Student: The target is a ubiquinone-binding protein from Candidatus Mesenet, or possibly one domain of it.

Target sequence: MIYRYEDESPLNLAVHKLFEVIISIEKYPEFIPWCAAVNIVRKSHCKIIADVIASFKGIKGKYTCEVTFNLPSIQQNCLIEVRAVQGLFKYLHNVWELTPQDENRTIVKFFIEFEFKSPLFQKMFGIAYKHAQKKIISAFKKRIYLLT

Starting minibinder: NDNVDKEEAFELFSGAAEILMRRMFGGASREEFEEFFQEWRKAYAPVVFEKGTKAGLREDLQYVKNLVKYQDLTPEERRKFEEIFRRLERVLA

Predicted starting complex, target first:
């Protein structure tokens, strides 16, 4: 079973500030409830490789992710994509699309889709996941709101 | 044709899942936990009895062993997992 969520929100924040919050993944443990640790393995131009320790209801798991992005500008949409390349997930694909409206306003589209490798864990997680999905987006919105 | 005791495998995997689920749902009442655990057993049963192969169940065993490595286990939980994994290794050999 594939888990999927999407959201679209207008925010009163410049696209560059929003981009900096999203790309600063090493800070996610400060405000994402299920993110216990992030270790940046490699950074290059428009790409980050990171190891992530997820912790959900006392169960920890590790995965390696690849983050790719284009730089924000007011002339084009900014896309930030995250893919799991190793570990916990059979696949994970997360997309942020930032569409600047003017110099102080951005429309944010969020998409996430994932499946775990193990059917045992997949079915177990599914029972818990029904009630947890909104908290990730709310944590990002709360963090972003404090910047406005 | 795989010559696997699927009932024993299912119960052993269920034992491992129960330990993990008690951590995941530690705030639930006894009745709520039992409902969640039976829901999980119902969902997992086809993976073993209908779709299970020895190779697929071995992959699931390795995944669970790796997942358990990241948990901060009590000595009793560690002993339970070690016994479950030892028996699963034999059943899936």
């Amino acid at each position: 079973m594939i888990y999927r969520y999407e959201d679209e929100s207008p925010l009163n924040l410049a696209v560059h500030k929003l981009f900096e919050v999203i790309i600063s993944i090493e800070k996610y443990p400060e405000f994402i409830p299920w993110c216990a640790a992030v270790n940046i393995v490699r950074k290059s131009h428009c790409k980050i490789i990171a190891d992530v320790i997820a912790s959900f209801k006392g169960i920890k798991g590790k995965y390696t992710c690849e983050v790719t992005f284009n730089l924000p500008s007011i002339q084009q949409n900014c896309l930030i994509e995250v893919r799991a390349v190793q570990g916990l997930f059979k696949y994970l694909h997360n997309v942020w699309e930032l569409t600047p409206q003017d110099e102080n306003r951005t429309i944010v589209k969020f998409f996430i889709e994932f499946e775990f490798k193990s059917p045992l864990f997949q079915k177990m997680f599914g029972i818990a996941y029904k009630h947890a999905q909104k908290k990730i987006i709310s944590a990002f919105k709360k963090r972003i709101y404090l910047l406005t | 044709n795989d010559n696997v005791d699927k009932e024993e495998a299912f119960e052993l995997f269920s034992g491992a899942a129960e330990i993990l689920m008690r951590r995941m749902f530690g705030g639930a009442s006894r009745e709520e936990f039992e409902e969640f655990f039976q829901e999980w057993r119902k969902a997992y049963a086809p993976v073993v009895f209908e779709k299970g192969t020895k190779a697929g169940l071995r992959e699931d065993l390795q995944y669970v062993k790796n997942l358990v490595k990241y948990q901060d286990l009590t000595p009793e939980e560690r002993r339970k997992f070690e016994e479950i994994f030892r028996r699963l290794e034999r059943v899936l050999a």

What is the site like?

Tutor: A target helix presents greasy side chains, including Leu120, Phe121, Met124 and Ile127, flanked by lysines. Beside it runs a strand from Ile59 to Lys62. All structures here are computed, and every change in binding is a prediction, not a measurement. Each step edits the binder and is compared with the incumbent, the best design so far.

Student: We begin with leucine 20 to histidine and phenylalanine 25 to arginine. Leu20 rests on target Ile59 and Met124, Phe25 on target Ile127 and Ala128. What happens?

Tutor: Predicted binding is far weaker, and no reliable complex emerges. Both edits put polar groups against hydrophobic surface, probably shedding water without compensation.

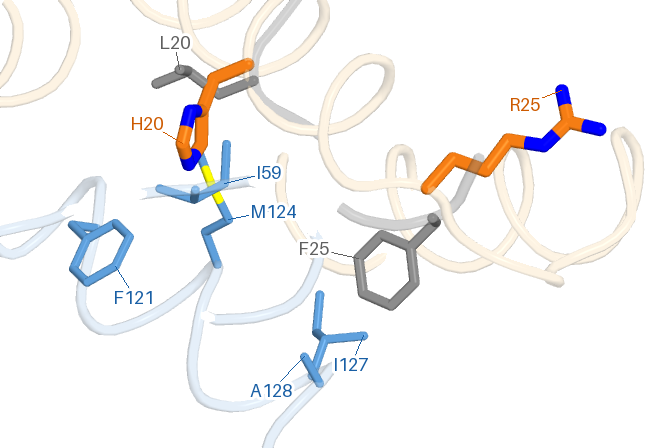
Leucine 20 to histidine and phenylalanine 25 to arginine, overlaid on the earlier pose near target Ile59, Met124 and Ile127, with old side chains gray, new ones orange and target residues blue. The close-ups each come from a single predicted structure, whose polar contacts are dashed; some don't hold up in repeat predictions, and the text doesn't count them.

Student: What about alanine 43 to asparagine and tyrosine 63 to phenylalanine? Ala43 touches target Lys123. Tyr63 hydrogen-bonds to the backbone of target Leu88 and contacts Lys117, Ser118 and Phe121.

Tutor: Predicted affinity decreases sharply, leaving the binder's placement uncertain. Phenylalanine cannot make that hydrogen bond, but asparagine could equally be responsible.

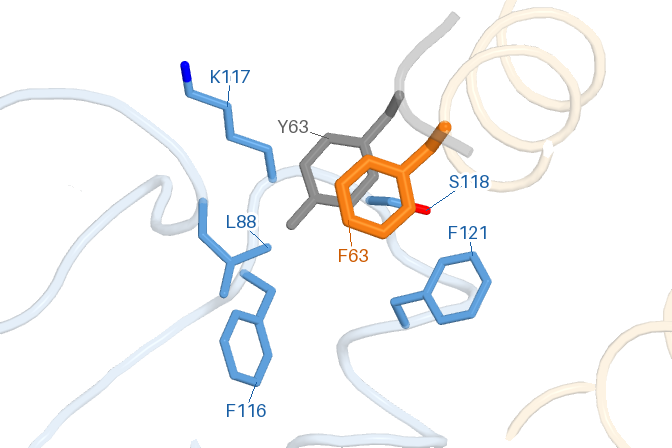
Tyrosine 63 to phenylalanine, near target Leu88, Lys117 and Phe121.

Student: Next come phenylalanine 36 to tyrosine and leucine 67 to lysine. Phe36 lies on target Ile127, Leu67 on target Ile59 and Phe121.

Tutor: The pair is predicted to impair binding severely, with no dependable pose. Burying lysine's charge among greasy residues is a plausible cause, though the added hydroxyl may contribute.

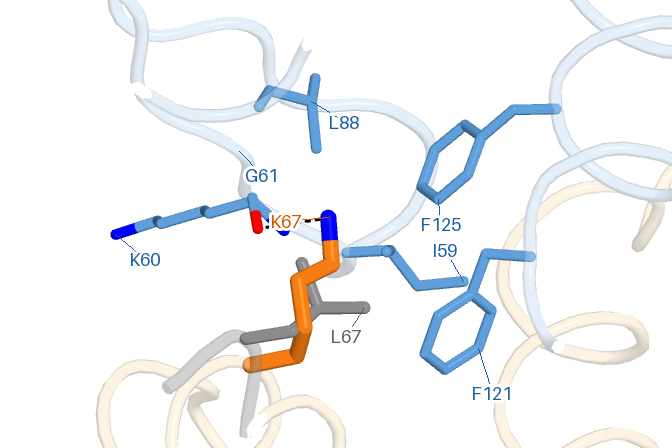
Leucine 67 to lysine, near target Ile59 and Phe121.

Student: And leucine 20 to phenylalanine, tyrosine 63 to leucine and glutamine 71 to serine? Leu20 and Tyr63 sit as before, while Gln71 touches target Ile59 and hydrogen-bonds to the Lys60 backbone.

Tutor: This design is predicted to bind more tightly and becomes the incumbent. Phe20 covers target Ile59 and Met124, perhaps more fully. Ser71 keeps the backbone bond. Leu63 retains only target Lys117 and Ser118, so the tyrosine's hydrogen bond appears dispensable here.

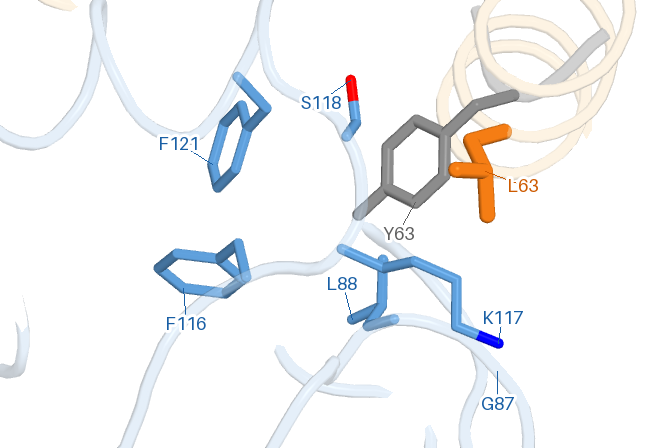
Tyrosine 63 to leucine, near target Leu88, Lys117 and Ser118.

Student: Now take methionine 24 to tryptophan, tyrosine 44 to phenylalanine and serine 71 to glutamate. Met24 nestles among target Phe56, Ile59, Phe121, Met124 and Ala128. Tyr44 meets target Pro119 and Leu120, and Ser71 holds the Lys60 backbone.

Tutor: The variant is far inferior by the score and has no trustworthy pose. Tryptophan may be too bulky for a recess that suits flexible methionine, and glutamate cannot donate a hydrogen bond as serine can.

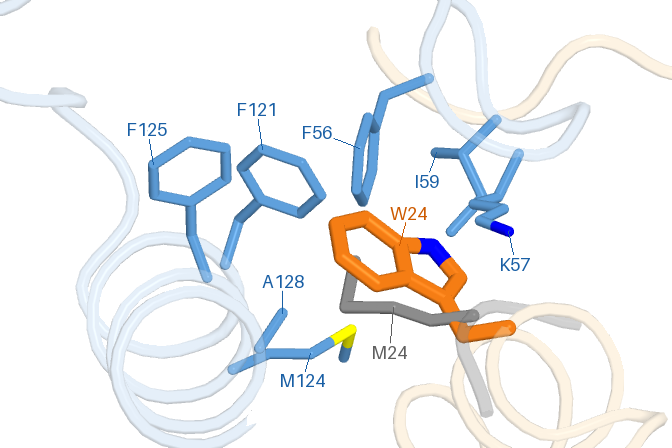
Methionine 24 to tryptophan, overlaid on the earlier pose among target Phe56, Ile59, Phe121 and Met124.

Student: How do tyrosine 70 to glutamate and leucine 73 to phenylalanine fare? Tyr70 lies across target Ile53, Lys60, Gly61 and Lys62. Leu73 has no lasting target contact.

Tutor: Predicted affinity increases, and both edits carry forward. Glu70 contacts only target Lys62, Phe73 grazes Ile59, and binder Asp72 gains a backbone-to-backbone hydrogen bond with target Gly58. A negative charge may suit these lysines, but either edit could account for the gain.

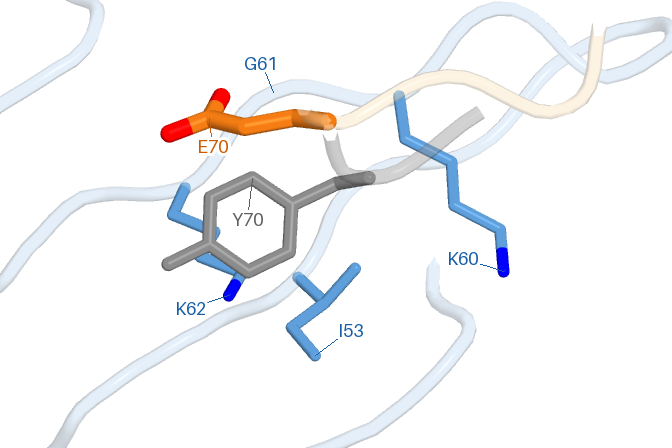
Tyrosine 70 to glutamate, near target Ile53, Lys60 and Lys62.

Student: Consider phenylalanine 20 to leucine, aspartate 60 to glutamate and serine 71 to asparagine. Phe20 covers target Ile59 and Met124. Asp60 hydrogen-bonds to target Ser118 and touches Pro119. Ser71 touches target Ile59 and bonds to the Lys60 backbone.

Tutor: Predicted binding is about the same, so the incumbent stays. Leu20 loses target Ile59, Glu60 adds a bond to the target's Leu120 backbone, and Asn71 adds packing against Lys60. Gains and losses may cancel.

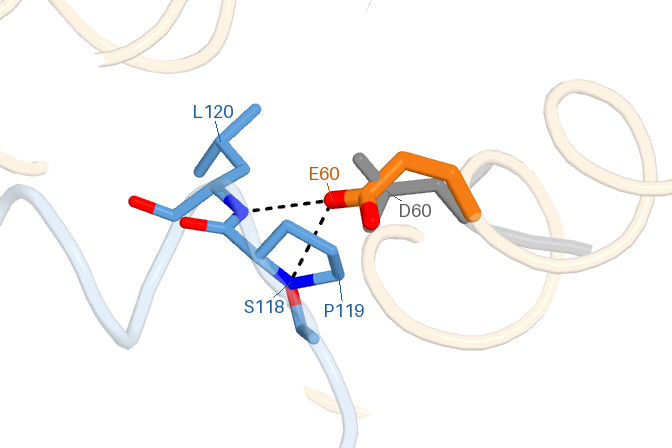
Aspartate 60 to glutamate, near target Ser118, Pro119 and Leu120.

Student: Suppose serine 71 to asparagine comes instead with alanine 17 to glycine. Ser71 sits as before, and Ala17 rests on target Leu120.

Tutor: Predicted affinity is essentially unchanged, and neither edit is kept. Gly17 only brushes target Leu120 and Met124, while Asn71 preserves the backbone bond. Alanine's methyl may matter little, or asparagine may offset its loss.

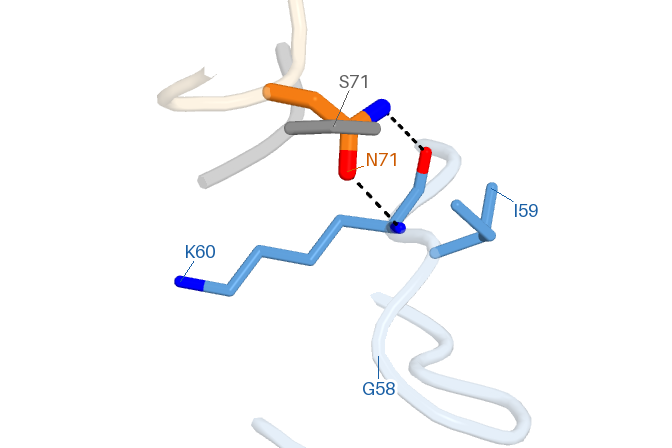
Serine 71 to asparagine, near target Gly58, Ile59 and Lys60.

Student: What of phenylalanine 20 to methionine, methionine 24 to phenylalanine and leucine 67 to isoleucine? Phe20 covers target Ile59 and Met124, Met24 contacts target Phe56, Phe121, Met124 and Ala128, and Leu67 meets Phe121.

Tutor: This variant is predicted to bind more weakly. Met20 and Ile67 keep the same partners, but Phe24 trades target Phe121 and Ala128 for Phe125. Shape probably matters here as well as greasiness.

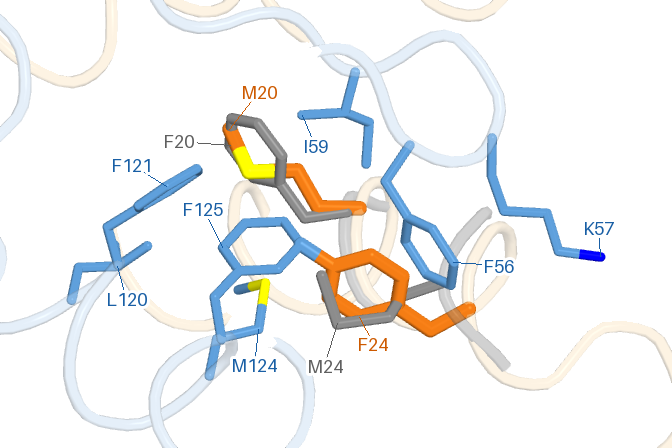
Methionine 24 to phenylalanine and phenylalanine 20 to methionine, near target Phe56, Ile59, Met124 and Phe125.

Student: Then there are phenylalanine 36 to isoleucine, leucine 63 to isoleucine and valine 64 to leucine. The old residues touch target Ile127, Lys117 with Ser118, and Leu120, respectively.

Tutor: Predicted binding is weaker. Ile63 loses target Ser118, while the others keep their partners. Such modest contact changes explain little, though isoleucine's branching near the backbone may suit these helices less well.

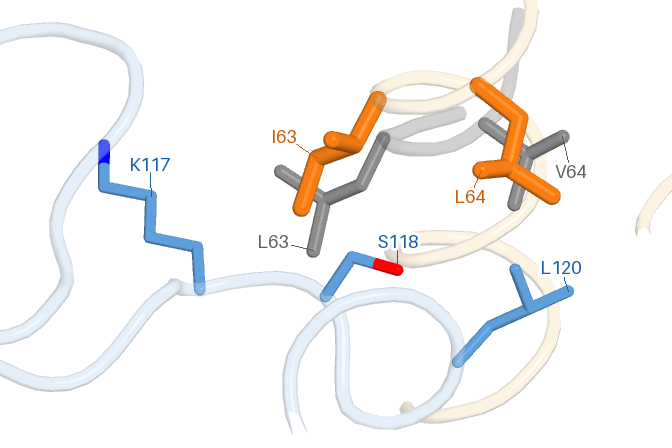
Leucine 63 to isoleucine and valine 64 to leucine, near target Lys117, Ser118 and Leu120.

Student: What about tryptophan 40 to phenylalanine with serine 71 to asparagine? Trp40 presses on target Leu120, Lys123 and Met124 and hydrogen-bonds to the Leu120 backbone. Ser71 still holds the target's Lys60 backbone.

Tutor: Together they are predicted to improve binding, giving a new incumbent. Phe40 keeps the packing without the hydrogen bond, and Asn71 keeps its own bond. Binder Ala17 now reaches target Met124, and binder Met21 reaches Ile127. The smaller ring may let the helices settle closer. Since Asn71 brings no net gain in earlier combinations, Phe40 is the likelier contributor, though it is never tested alone.

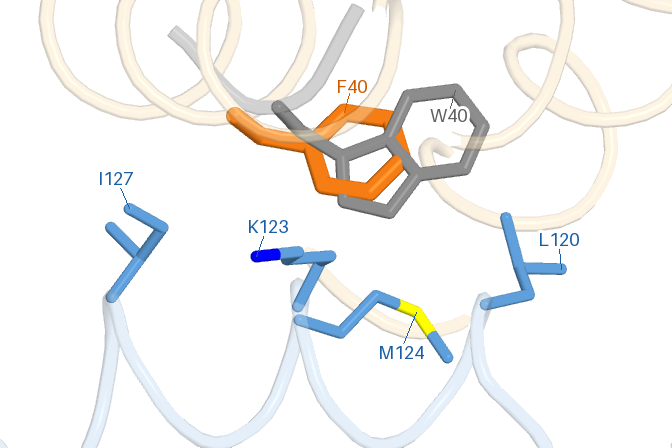
Tryptophan 40 to phenylalanine, near target Leu120, Lys123 and Met124.

Student: Next are phenylalanine 25 to tyrosine, alanine 43 to tyrosine and tyrosine 44 to tryptophan. Phe25 contacts target Lys57, Ile127 and Ala128, Ala43 skims Lys123, and Tyr44 lies on Leu120 and Lys123.

Tutor: Predicted affinity decreases greatly. Tyr25 bonds to the target's Met124 backbone but gives up Ile127 and Ala128. Tyr43 meets target Gln122 and Lys123, and Trp44 meets Pro119 and Leu120. The added bulk may disturb the fit, as binder Met21, Met24 and Phe36 all lose contacts.

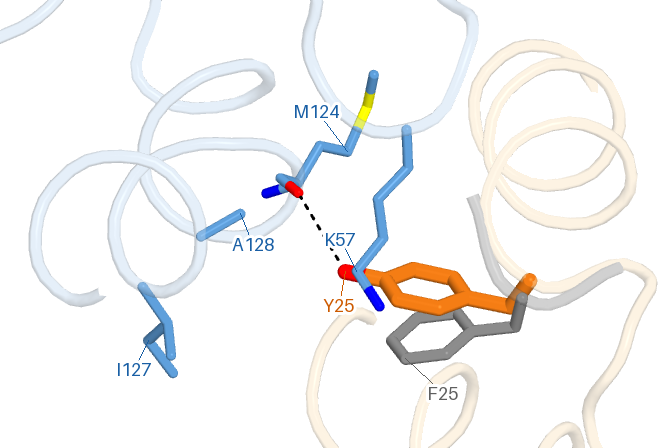
Phenylalanine 25 to tyrosine, near target Lys57, Met124, Ile127 and Ala128.

Student: And phenylalanine 40 to tryptophan with alanine 43 to glycine? Phe40 sits on target Leu120, Lys123 and Met124, and Ala43 skims Lys123.

Tutor: That pair is inferior by the score. Trp40 regains its hydrogen bond and Gly43 hardly reaches target Lys123, while the recently gained contacts of binder Ala17 and Met21 vanish. This fits a preference for the smaller ring, although glycine may also loosen the helix.

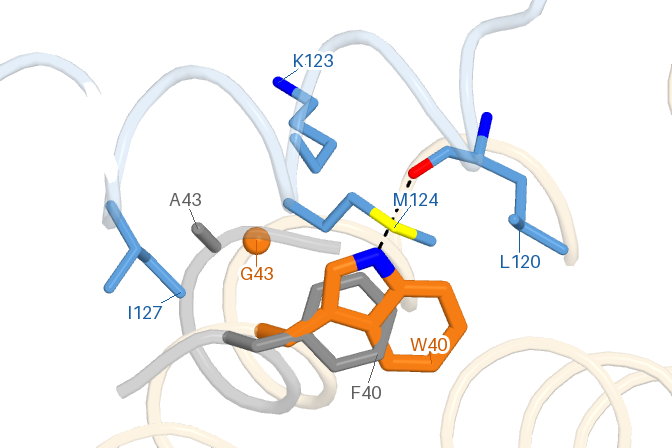
Phenylalanine 40 to tryptophan and alanine 43 to glycine, near target Leu120, Lys123 and Met124.

Student: How about phenylalanine 20 to glycine and phenylalanine 36 to threonine? Phe20 covers target Ile59 and Met124, and Phe36 now leans on target His131.

Tutor: These edits are predicted to impair binding. Gly20 scarcely touches the old partners, and Thr36 only grazes target Ile127. Removing the rings probably leaves hydrophobic surface uncovered.

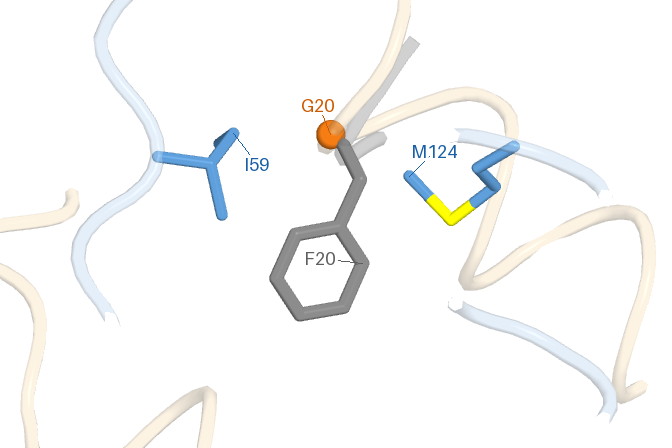
Phenylalanine 20 to glycine, near target Ile59 and Met124.

Student: Take alanine 17 to aspartate and valine 47 to serine. Ala17 touches target Leu120 and Met124, and Val47 touches target Lys123.

Tutor: Predicted binding is much weaker, with no convincing arrangement of the complex. Aspartate would press a charge against greasy side chains, a likely penalty, and serine offers less nonpolar contact than valine.

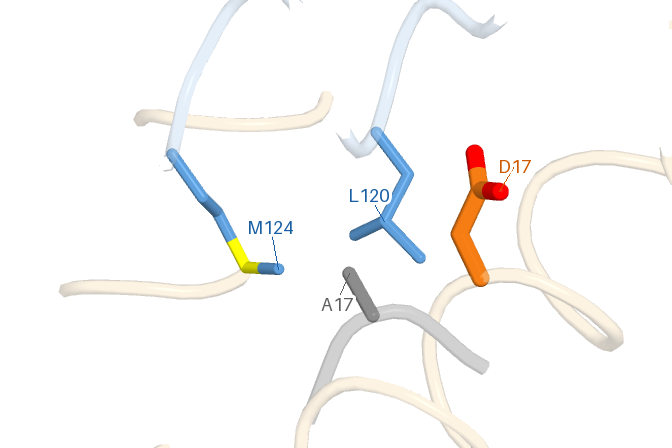
Alanine 17 to aspartate, near target Leu120 and Met124.

Student: What comes of leucine 67 to histidine and asparagine 71 to leucine? Leu67 meets target Phe121. Asn71 lies against target Ile59 and Lys60, bonding to the latter's backbone.

Tutor: The design is predicted to bind far more weakly. Both new residues keep the same neighbours, but Leu71 lacks the hydrogen bond that glutamine, serine and asparagine all make. His67 also brings polarity to a hydrophobic spot, so both may contribute.

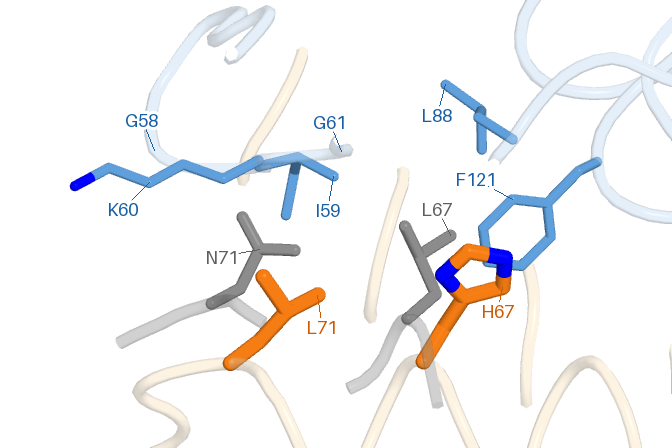
Asparagine 71 to leucine and leucine 67 to histidine, near target Ile59, Lys60 and Phe121.

Student: And alanine 17 to tyrosine, phenylalanine 25 to leucine and glutamate 39 to isoleucine? Ala17 touches target Leu120 and Met124, and Phe25 contacts target Lys57, Ile127 and Ala128. Glu39 rests on target Ile127 and forms a salt bridge with Lys130.

Tutor: Predicted affinity decreases steeply, and no credible pose remains. Tyrosine probably crowds a space where alanine and glycine fit, leucine offers less surface, and isoleucine cannot form the salt bridge.

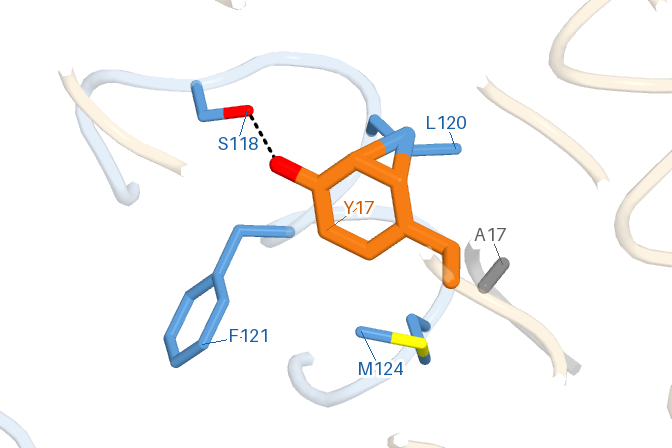
Alanine 17 to tyrosine, near target Leu120, Phe121 and Met124.

Student: Which design comes out best?

Tutor: The incumbent, carrying Phe20, Phe40, Leu63, Glu70, Asn71 and Phe73. It is far superior to the start by the score, and its interface is predicted with confidence.

Final sequence: NDNVDKEEAFELFSGAAEIFMRRMFGGASREEFEEFFQEFRKAYAPVVFEKGTKAGLREDLQLVKNLVKENDFTPEERRKFEEIFRRLERVLA

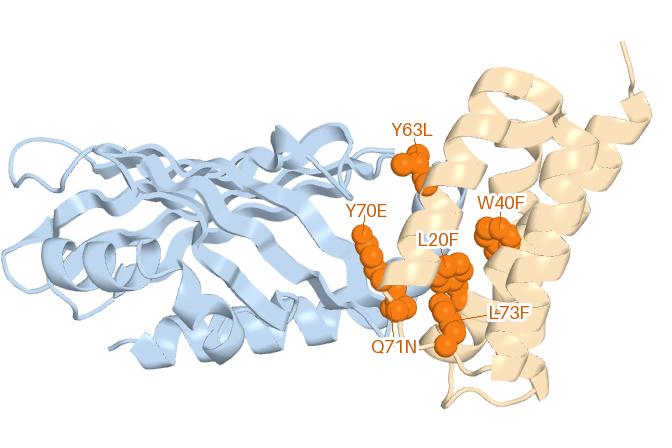
The whole final complex, with the target pale blue, the binder pale orange and side chains that differ from the start as orange spheres.

Student: So what does this target want from a binder?

Tutor: The predictions favor a well-fitted hydrophobic core over target Ile59, Leu120, Phe121, Met124 and Ile127. On the binder, that means phenylalanines at 20, 25, 36 and 40, flexible methionine at 24, leucine at 67 and a small residue at 17.

Around the rim, they favor a polar side chain at binder position 71 that bonds to the target's Lys60 backbone, and acidic residues at 39, 60 and 70 facing target Lys130, Ser118 and Lys62. They disfavor charged or polar groups in the core, extra bulk at 17 or 24, and stripping away core rings. Because the edits come in groups, each preference for a single position remains an inference.